# Fitting a helical minibinder to the sheet of an ester cyclase

The site on this bacterial ester cyclase poses a mixed chemical problem. Its strands present aliphatic and aromatic side chains right beside acidic residues and arginines, so a binder has to cover nonpolar surface while accommodating charges that need water or a polar partner. Our 63-residue minibinder meets the site with its second and third helices. All structures and binding effects here are model predictions, and experiments might show otherwise.

The target sequence is: MSVEEASKAVVRNYVEAFNRGDLAALKALLAEDAEIQGVLGQGLFDRIEPVWRQLIEGYGMQLSIQELIAEGNVVAARYLETGTFRKPAFGQQPTGRSYELVAIEWFEIENGKIKRRWGVRDSASQARQLGLLTS

The starting binder, our first lead, is: LVDTEKFFADDSNSTALRGMRYMFQLAQSANNAKTEEEYEEYMDALYYFKDKFDEFVERRRKQ

Co-folded model of the target and the binder:
Amino acid sequence: MSVEEASKAVVRNYVEAFNRGDLAALKALLAEDAEIQGVLGQGLFDRIEPVWRQLIEGYGMQLSIQELIAEGNVVAARYLETGTFRKPAFGQQPTGRSYELVAIEWFEIENGKIKRRWGVRDSASQARQLGLLTS
Amino acid sequence: LVDTEKFFADDSNSTALRGMRYMFQLAQSANNAKTEEEYEEYMDALYYFKDKFDEFVERRRKQ
Repeated sequence: MSVEEASKAVVRNYVEAFNRGDLAALKALLAEDAEIQGVLGQGLFDRIEPVWRQLIEGYGMQLSIQELIAEGNVVAARYLETGTFRKPAFGQQPTGRSYELVAIEWFEIENGKIKRRWGVRDSASQARQLGLLTS
Repeated sequence: LVDTEKFFADDSNSTALRGMRYMFQLAQSANNAKTEEEYEEYMDALYYFKDKFDEFVERRRKQ
């Protein structure tokens, strides 16, 4: 298995764990000192886990891989991200509305684990679709 | 906007990664837009490039 294929497999496992809401599996895919950067800032798993839990449990977030491209230990993933806001999350009561957006994440894989991950998503569109006012 | 014909002139993984990086930059610019007009311009550019990127990926897959 090439380095690229092995690196993509780690990211596929990350997506599968996220989609089933398995936070323990997500933690196991991260290097101990992994740097996770997202919309709500950056940090180690313990700082990010509450954010991921709310996305999973509150928004029912699902990631569908549209493209997965690797060069060496670097993986770029483009997702169709979907969800429905059915449980309280981020200090707001659920609206029952659904969303769909493009999300893009970069990963650096080291020793079979995610060492760095950062991403971007269209959070303005997400907020509008879910009925979260940003004014 | 970038010239997508020149951008996708070869079928390398390096080109594919550069394309993903460019889409990332467009999405990031949209998130940081100061006006609805700027936001829509970046999102329009993102979806246009994504369509060309999808054509590029399909061309590679056929090989």

Each variant makes one replacement in the binder and is compared with the current lead.

## F24->M

Does binding get better or worse with F24->M? Most likely neither, by prediction. On binder helix 2, F24 lies against target I104, W106, W118, G119 and V120. Methionine keeps all but G119, while binder M23 picks up target I104. A long, flexible nonpolar chain seems an adequate substitute for the ring, but the lead keeps F24.

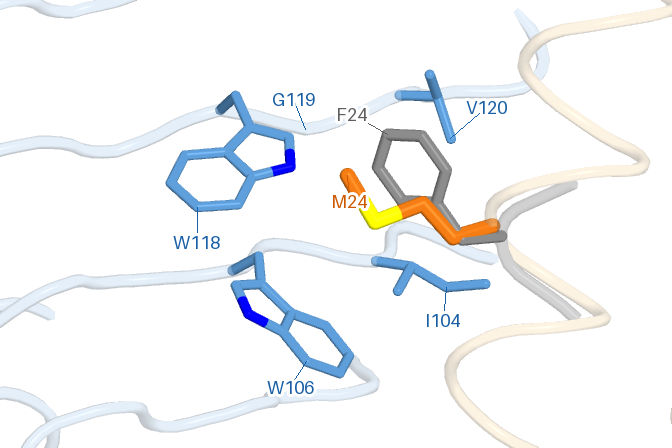
F24->M is shown with the old side chain in gray, the new one in orange, and target I104, W106, W118, G119 and V120 in blue. Each close-up shows one of several predicted models, with close polar atoms joined by dashes; only those that persist from model to model count as bonds in the text.

## S14->E

Is binding better after S14->E, or not? Not better; it is predicted to stay about level. S14, on binder helix 2, only grazes target E71, and glutamate finds no lasting partner. New contacts elsewhere, including a hydrogen bond from binder Y39 to the backbone of target S125, bring no net benefit. Serine stays.

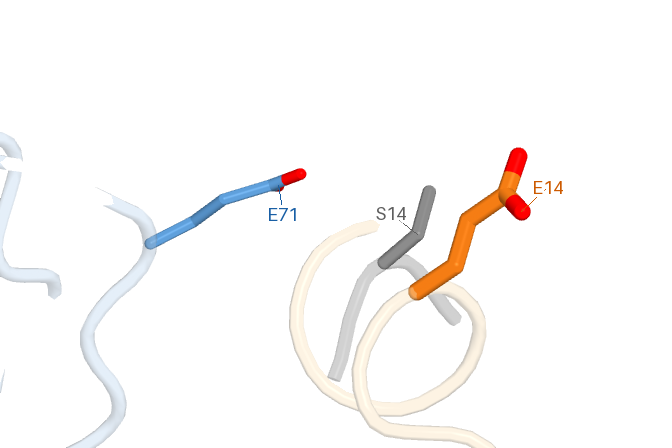
S14->E is shown with target E71.

## V57->L

Does V57->L impair binding? No, modelled binding is left intact. On binder helix 3, valine and leucine both rest against target E67. Binder M23 and K50 gain contact with target I104 and V102 respectively, while binder F53 loses target E67. These shifts bring no advantage, and the lead is unchanged.

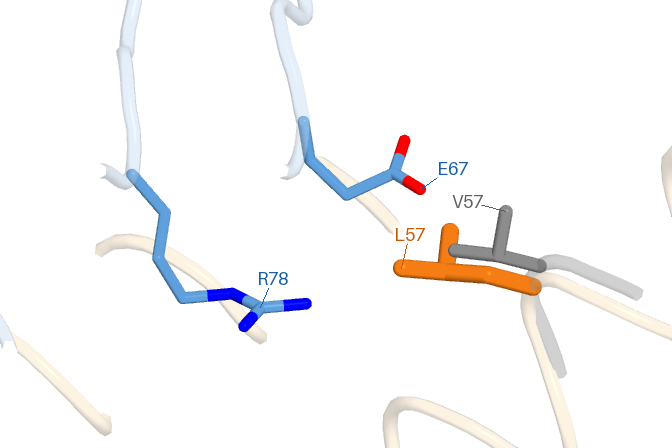
V57->L is shown with target E67 and R78.

## A16->V

Would you keep A16->V or drop it? Drop it; predicted binding suffers. The methyl group of A16, on binder helix 2, sits against target I69. The valine variant cannot be placed reliably on the target, so there are no new contacts to read. Its branched side chain may be too bulky for this spot.

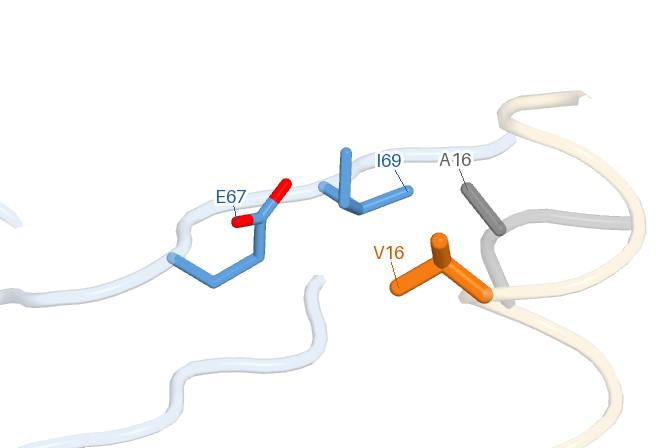
A16->V is shown with target E67 and I69.

## A16->G

Would you call A16->G a gain, a loss or neutral? Neutral, for computed binding. Glycine hardly reaches target I69, and binder N13 loses its hydrogen bond to the backbone of target A70. Taken with the valine result, this suggests that position 16 tolerates a gap more easily than added bulk. Alanine stays.

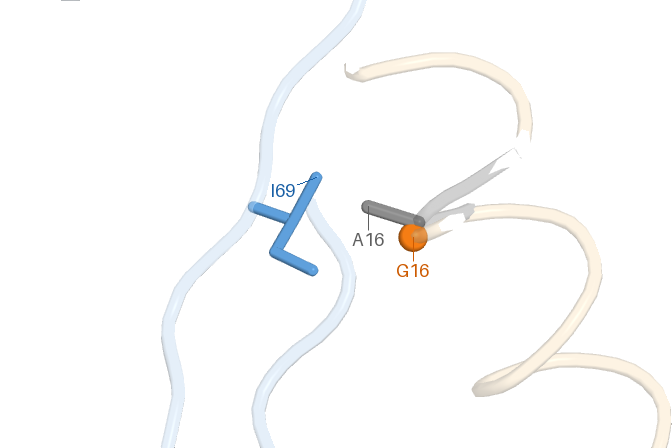
A16->G is shown with target I69.

## S14->D

Can you tell whether S14->D makes binding worse or better? Probably neither, the prediction says. Where serine brushed target E71, aspartate puts a negative charge near that carboxylate. Like charges repel, but water may screen them at this edge of the interface. Neither acidic replacement is carried forward.

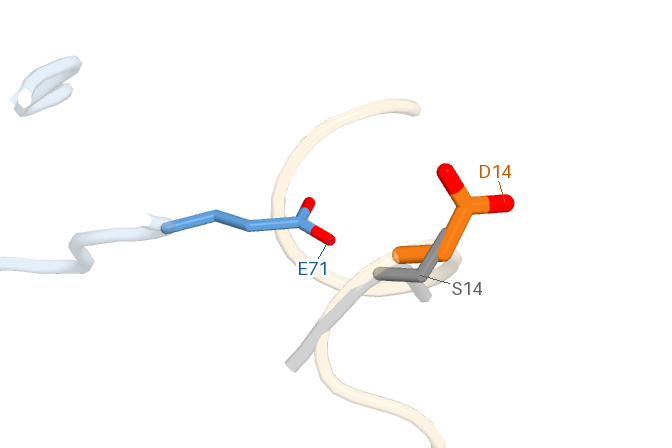
S14->D is shown with target E71.

## M20->I

Is binding better after M20->I? No, it is predicted to be worse. From binder helix 2, M20 stretches across target E67, I69, A76, A77 and R78. With isoleucine, no dependable bound arrangement emerges. A plausible reason is that methionine bends to follow the sheet, which a shorter chain branched next to the backbone cannot do. The lead retains M20.

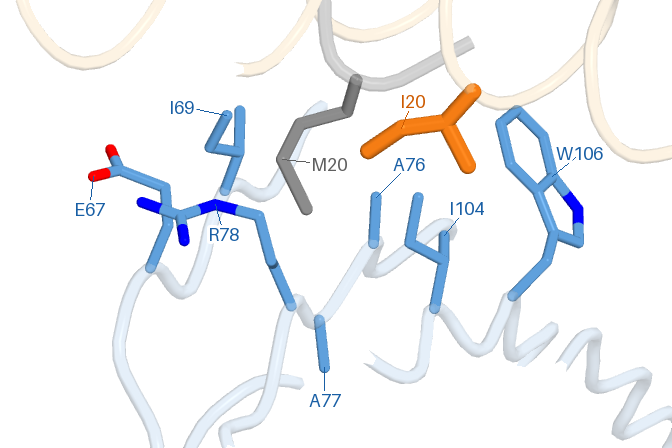
M20->I is shown with target E67, I69, A76, A77, R78, I104 and W106.

## E36->Y

Does E36->Y impair binding to the target? No, binding is expected to hold about steady. E36, on binder helix 3, makes only glancing contact with target R128, and so does tyrosine. An aromatic ring can stack against arginine, but this position appears too peripheral to profit. Glutamate remains.

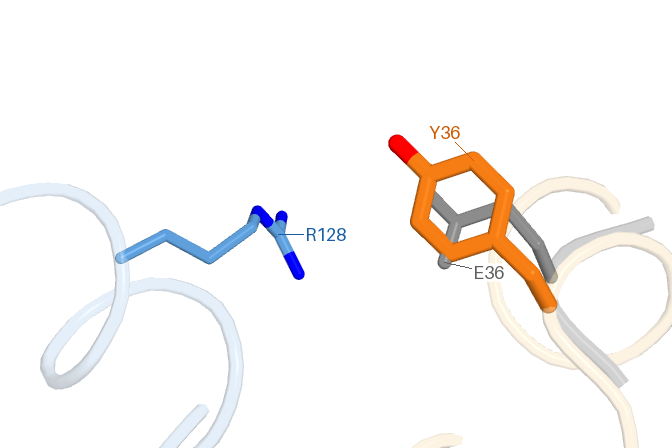
E36->Y is shown with target R128.

## R21->K

Would you keep or drop R21->K? Either would do, since predicted binding hardly shifts. On binder helix 2, both long, positively charged side chains lie against target W106, so lysine seems able to do the same job. Binder F24 loses its own contact with W106 at no evident cost. The lead keeps arginine.

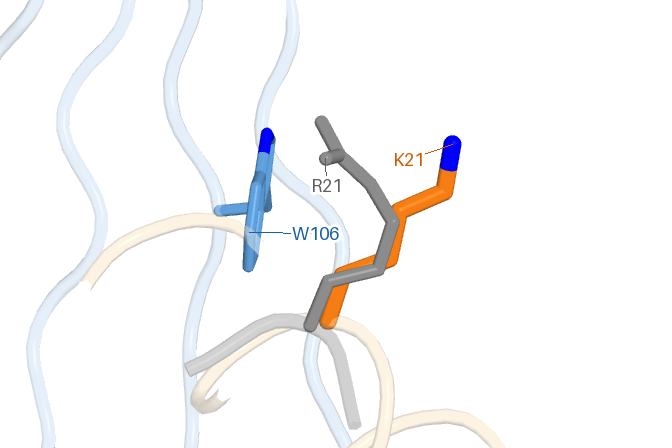
R21->K is shown with target W106.

## A27->L

Is A27->L a gain, a loss or neutral? A large gain in predicted binding. A27, on binder helix 2, reaches only target V120. Leucine keeps that contact and extends to target V102, R121 and D122. It probably fills space that alanine leaves empty, shielding the two target valines from water. This variant becomes the current lead.

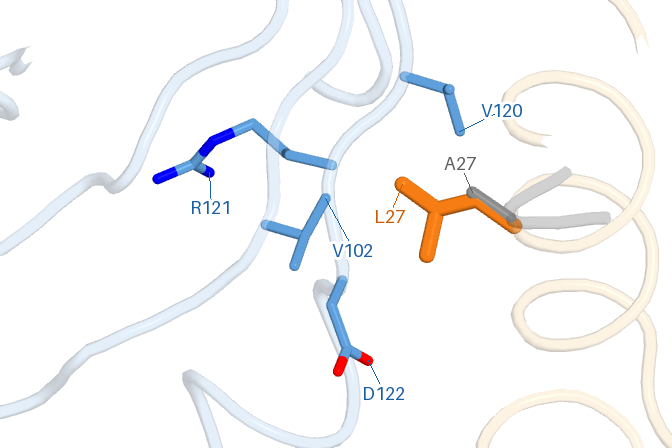
A27->L is shown with target V102, V120, R121 and D122.

## E36->L

Does binding get worse or better when E36->L is added? Most likely neither, in the model. Glutamate's faint contact with target R128 disappears, and leucine finds nothing steady in its place. A nonpolar side chain presumably helps little without a surface to cover. The lead continues with A27->L alone.

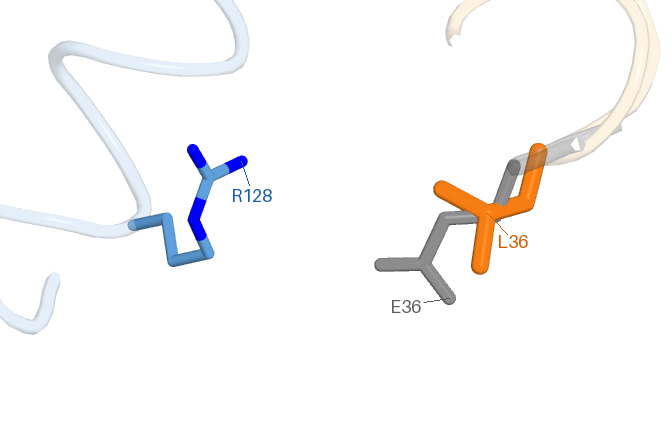
E36->L is shown with target R128.

## F24->V

Is binding better after F24->V, or not? It is not; computed binding is far worse. Valine still touches target I104, W118 and V120 but gives up W106 and G119. Binder L27 also shifts from target V102 to I104.

Methionine was tolerated here in the starting binder, which suggests that reach and volume matter more than aromaticity. Valine is probably too short to fill the patch, and it is also less comfortable in a helix. F24 stays.

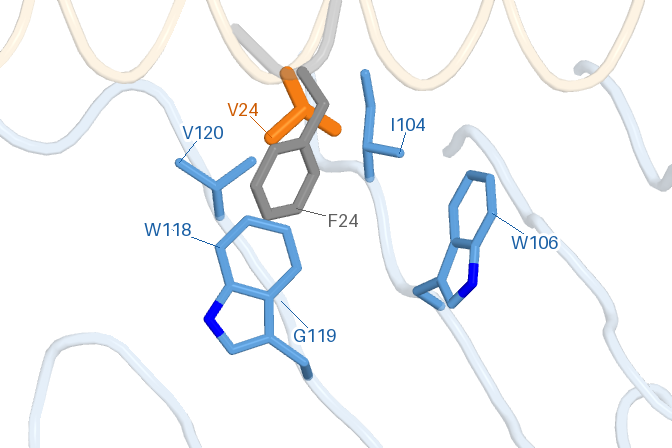
F24->V is shown with target I104, W106, W118, G119 and V120.

## V57->M

Does V57->M impair binding? No, it improves predicted binding. Valine, like the leucine tried earlier, touches only target E67, whereas methionine also reaches I69. The longer chain may help in this particular lead, though a new contact does not prove a cause. The current lead now carries A27->L/V57->M.

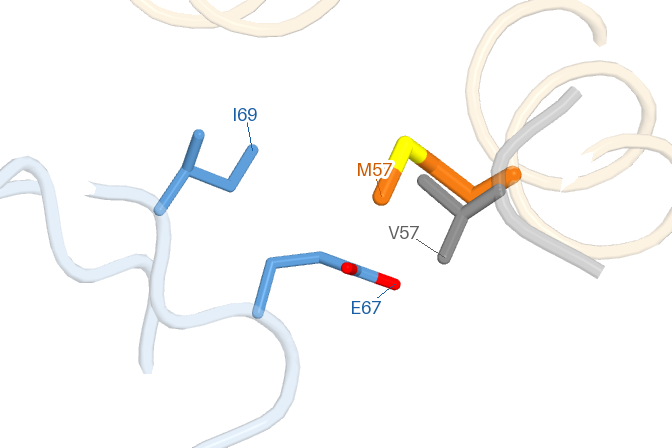
V57->M is shown with target E67 and I69.

## K50->M

Would you keep the K50->M variant or drop it? Keep it; modelled binding improves. K50, on binder helix 3, lies against target R78, bringing two positive charges close together. Methionine preserves that packing without the charge and also touches target V102.

Lysine reached V102 in several earlier variants without benefit, so relief of repulsion may be the larger part of the explanation. The current lead becomes A27->L/K50->M/V57->M.

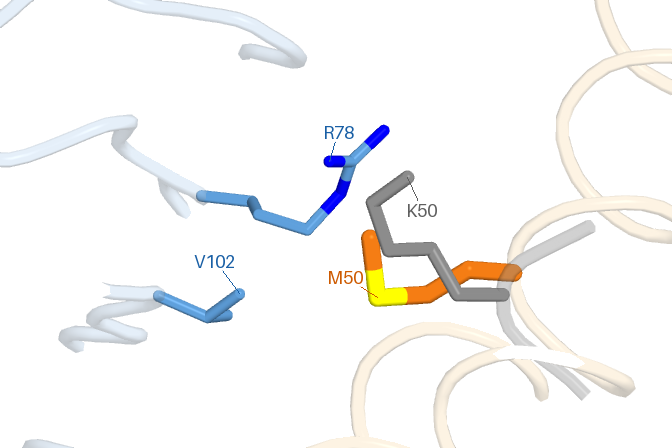
K50->M is shown with target R78 and V102.

## M23->F

How would you class M23->F: gain, loss or neutral? A loss in predicted binding. M23, on binder helix 2, rests on target R78, and phenylalanine keeps that contact while adding target I104. The contacts do not explain the decline, although a rigid ring may fit less easily than a flexible chain. The lead keeps M23.

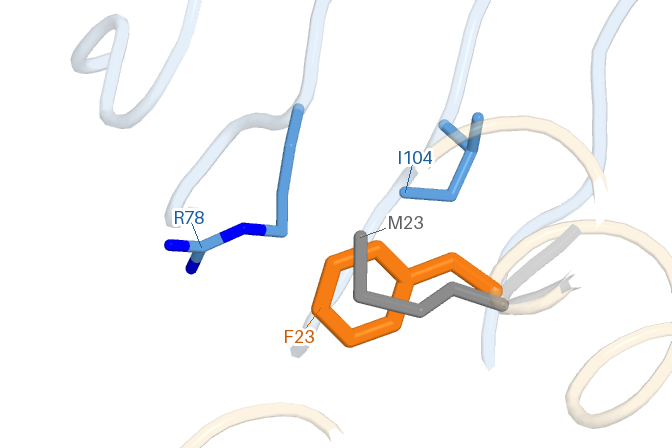
M23->F is shown with target R78 and I104.

## M57->G

Can you tell whether binding gets worse or better with M57->G? Most likely neither, according to the prediction. Glycine gives up methionine's packing against target E67 and I69 and makes no steady contact of its own. Given methionine's earlier benefit, the contacts cannot account for this tolerance. Position 57 may matter less once binder M50 is present, but that is conjecture. M57 stays.

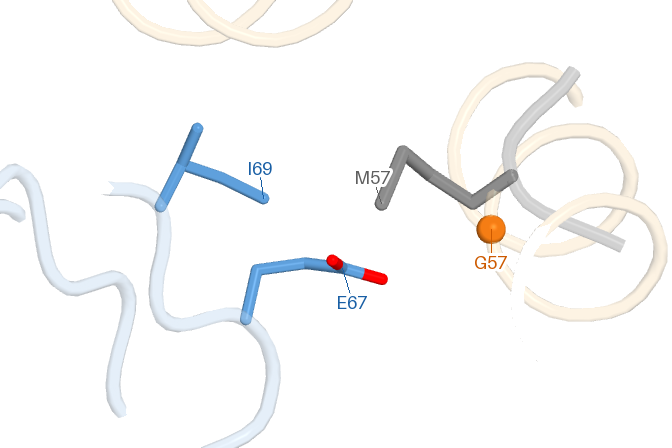
M57->G is shown with target E67 and I69.

## A27->L/K50->M/V57->M

The best design overall combines these three replacements. It is predicted to bind far better than the starting binder, and its interface is modelled with confidence.

Its sequence is: LVDTEKFFADDSNSTALRGMRYMFQLLQSANNAKTEEEYEEYMDALYYFMDKFDEFMERRRKQ

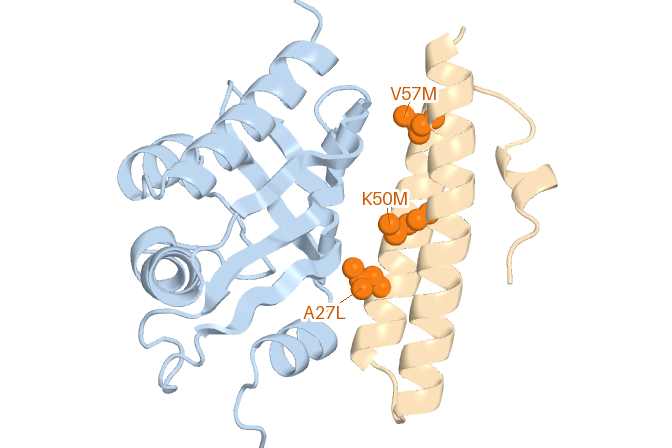
The whole final complex is shown with the target in pale blue, the binder in pale orange, and the side chains of A27->L/K50->M/V57->M as orange spheres.

## What this target wants from a binder

The predictions favor a nonpolar face on binder helix 2, with each side chain sized to the sheet beneath it. Leucine at 27, covering target V102 and V120, gives the largest improvement. Position 24 needs a large or long side chain, phenylalanine or methionine, over target I104, W106 and W118. Flexible methionine is preferred at 20 and 23, and position 16 should stay small beside target I69.

On binder helix 3, the predictions favor uncharged methionine at 50 next to target R78, which also forms a salt bridge with binder D54. Methionine at 57 is helpful in one setting but dispensable in the final one. Binder N13 and N31 hydrogen-bond to the backbone of target A70 and R121 respectively, and binder Y39 to target D122, though no variant replaces these residues to test their worth.

The choices to avoid are the beta-branched ones tried at binder positions 16, 20 and 24, phenylalanine at 23, and a positive charge at 50. Replacements at the peripheral positions 14 and 36 leave predicted binding about where it was, so attention is better spent on the side chains that face the sheet.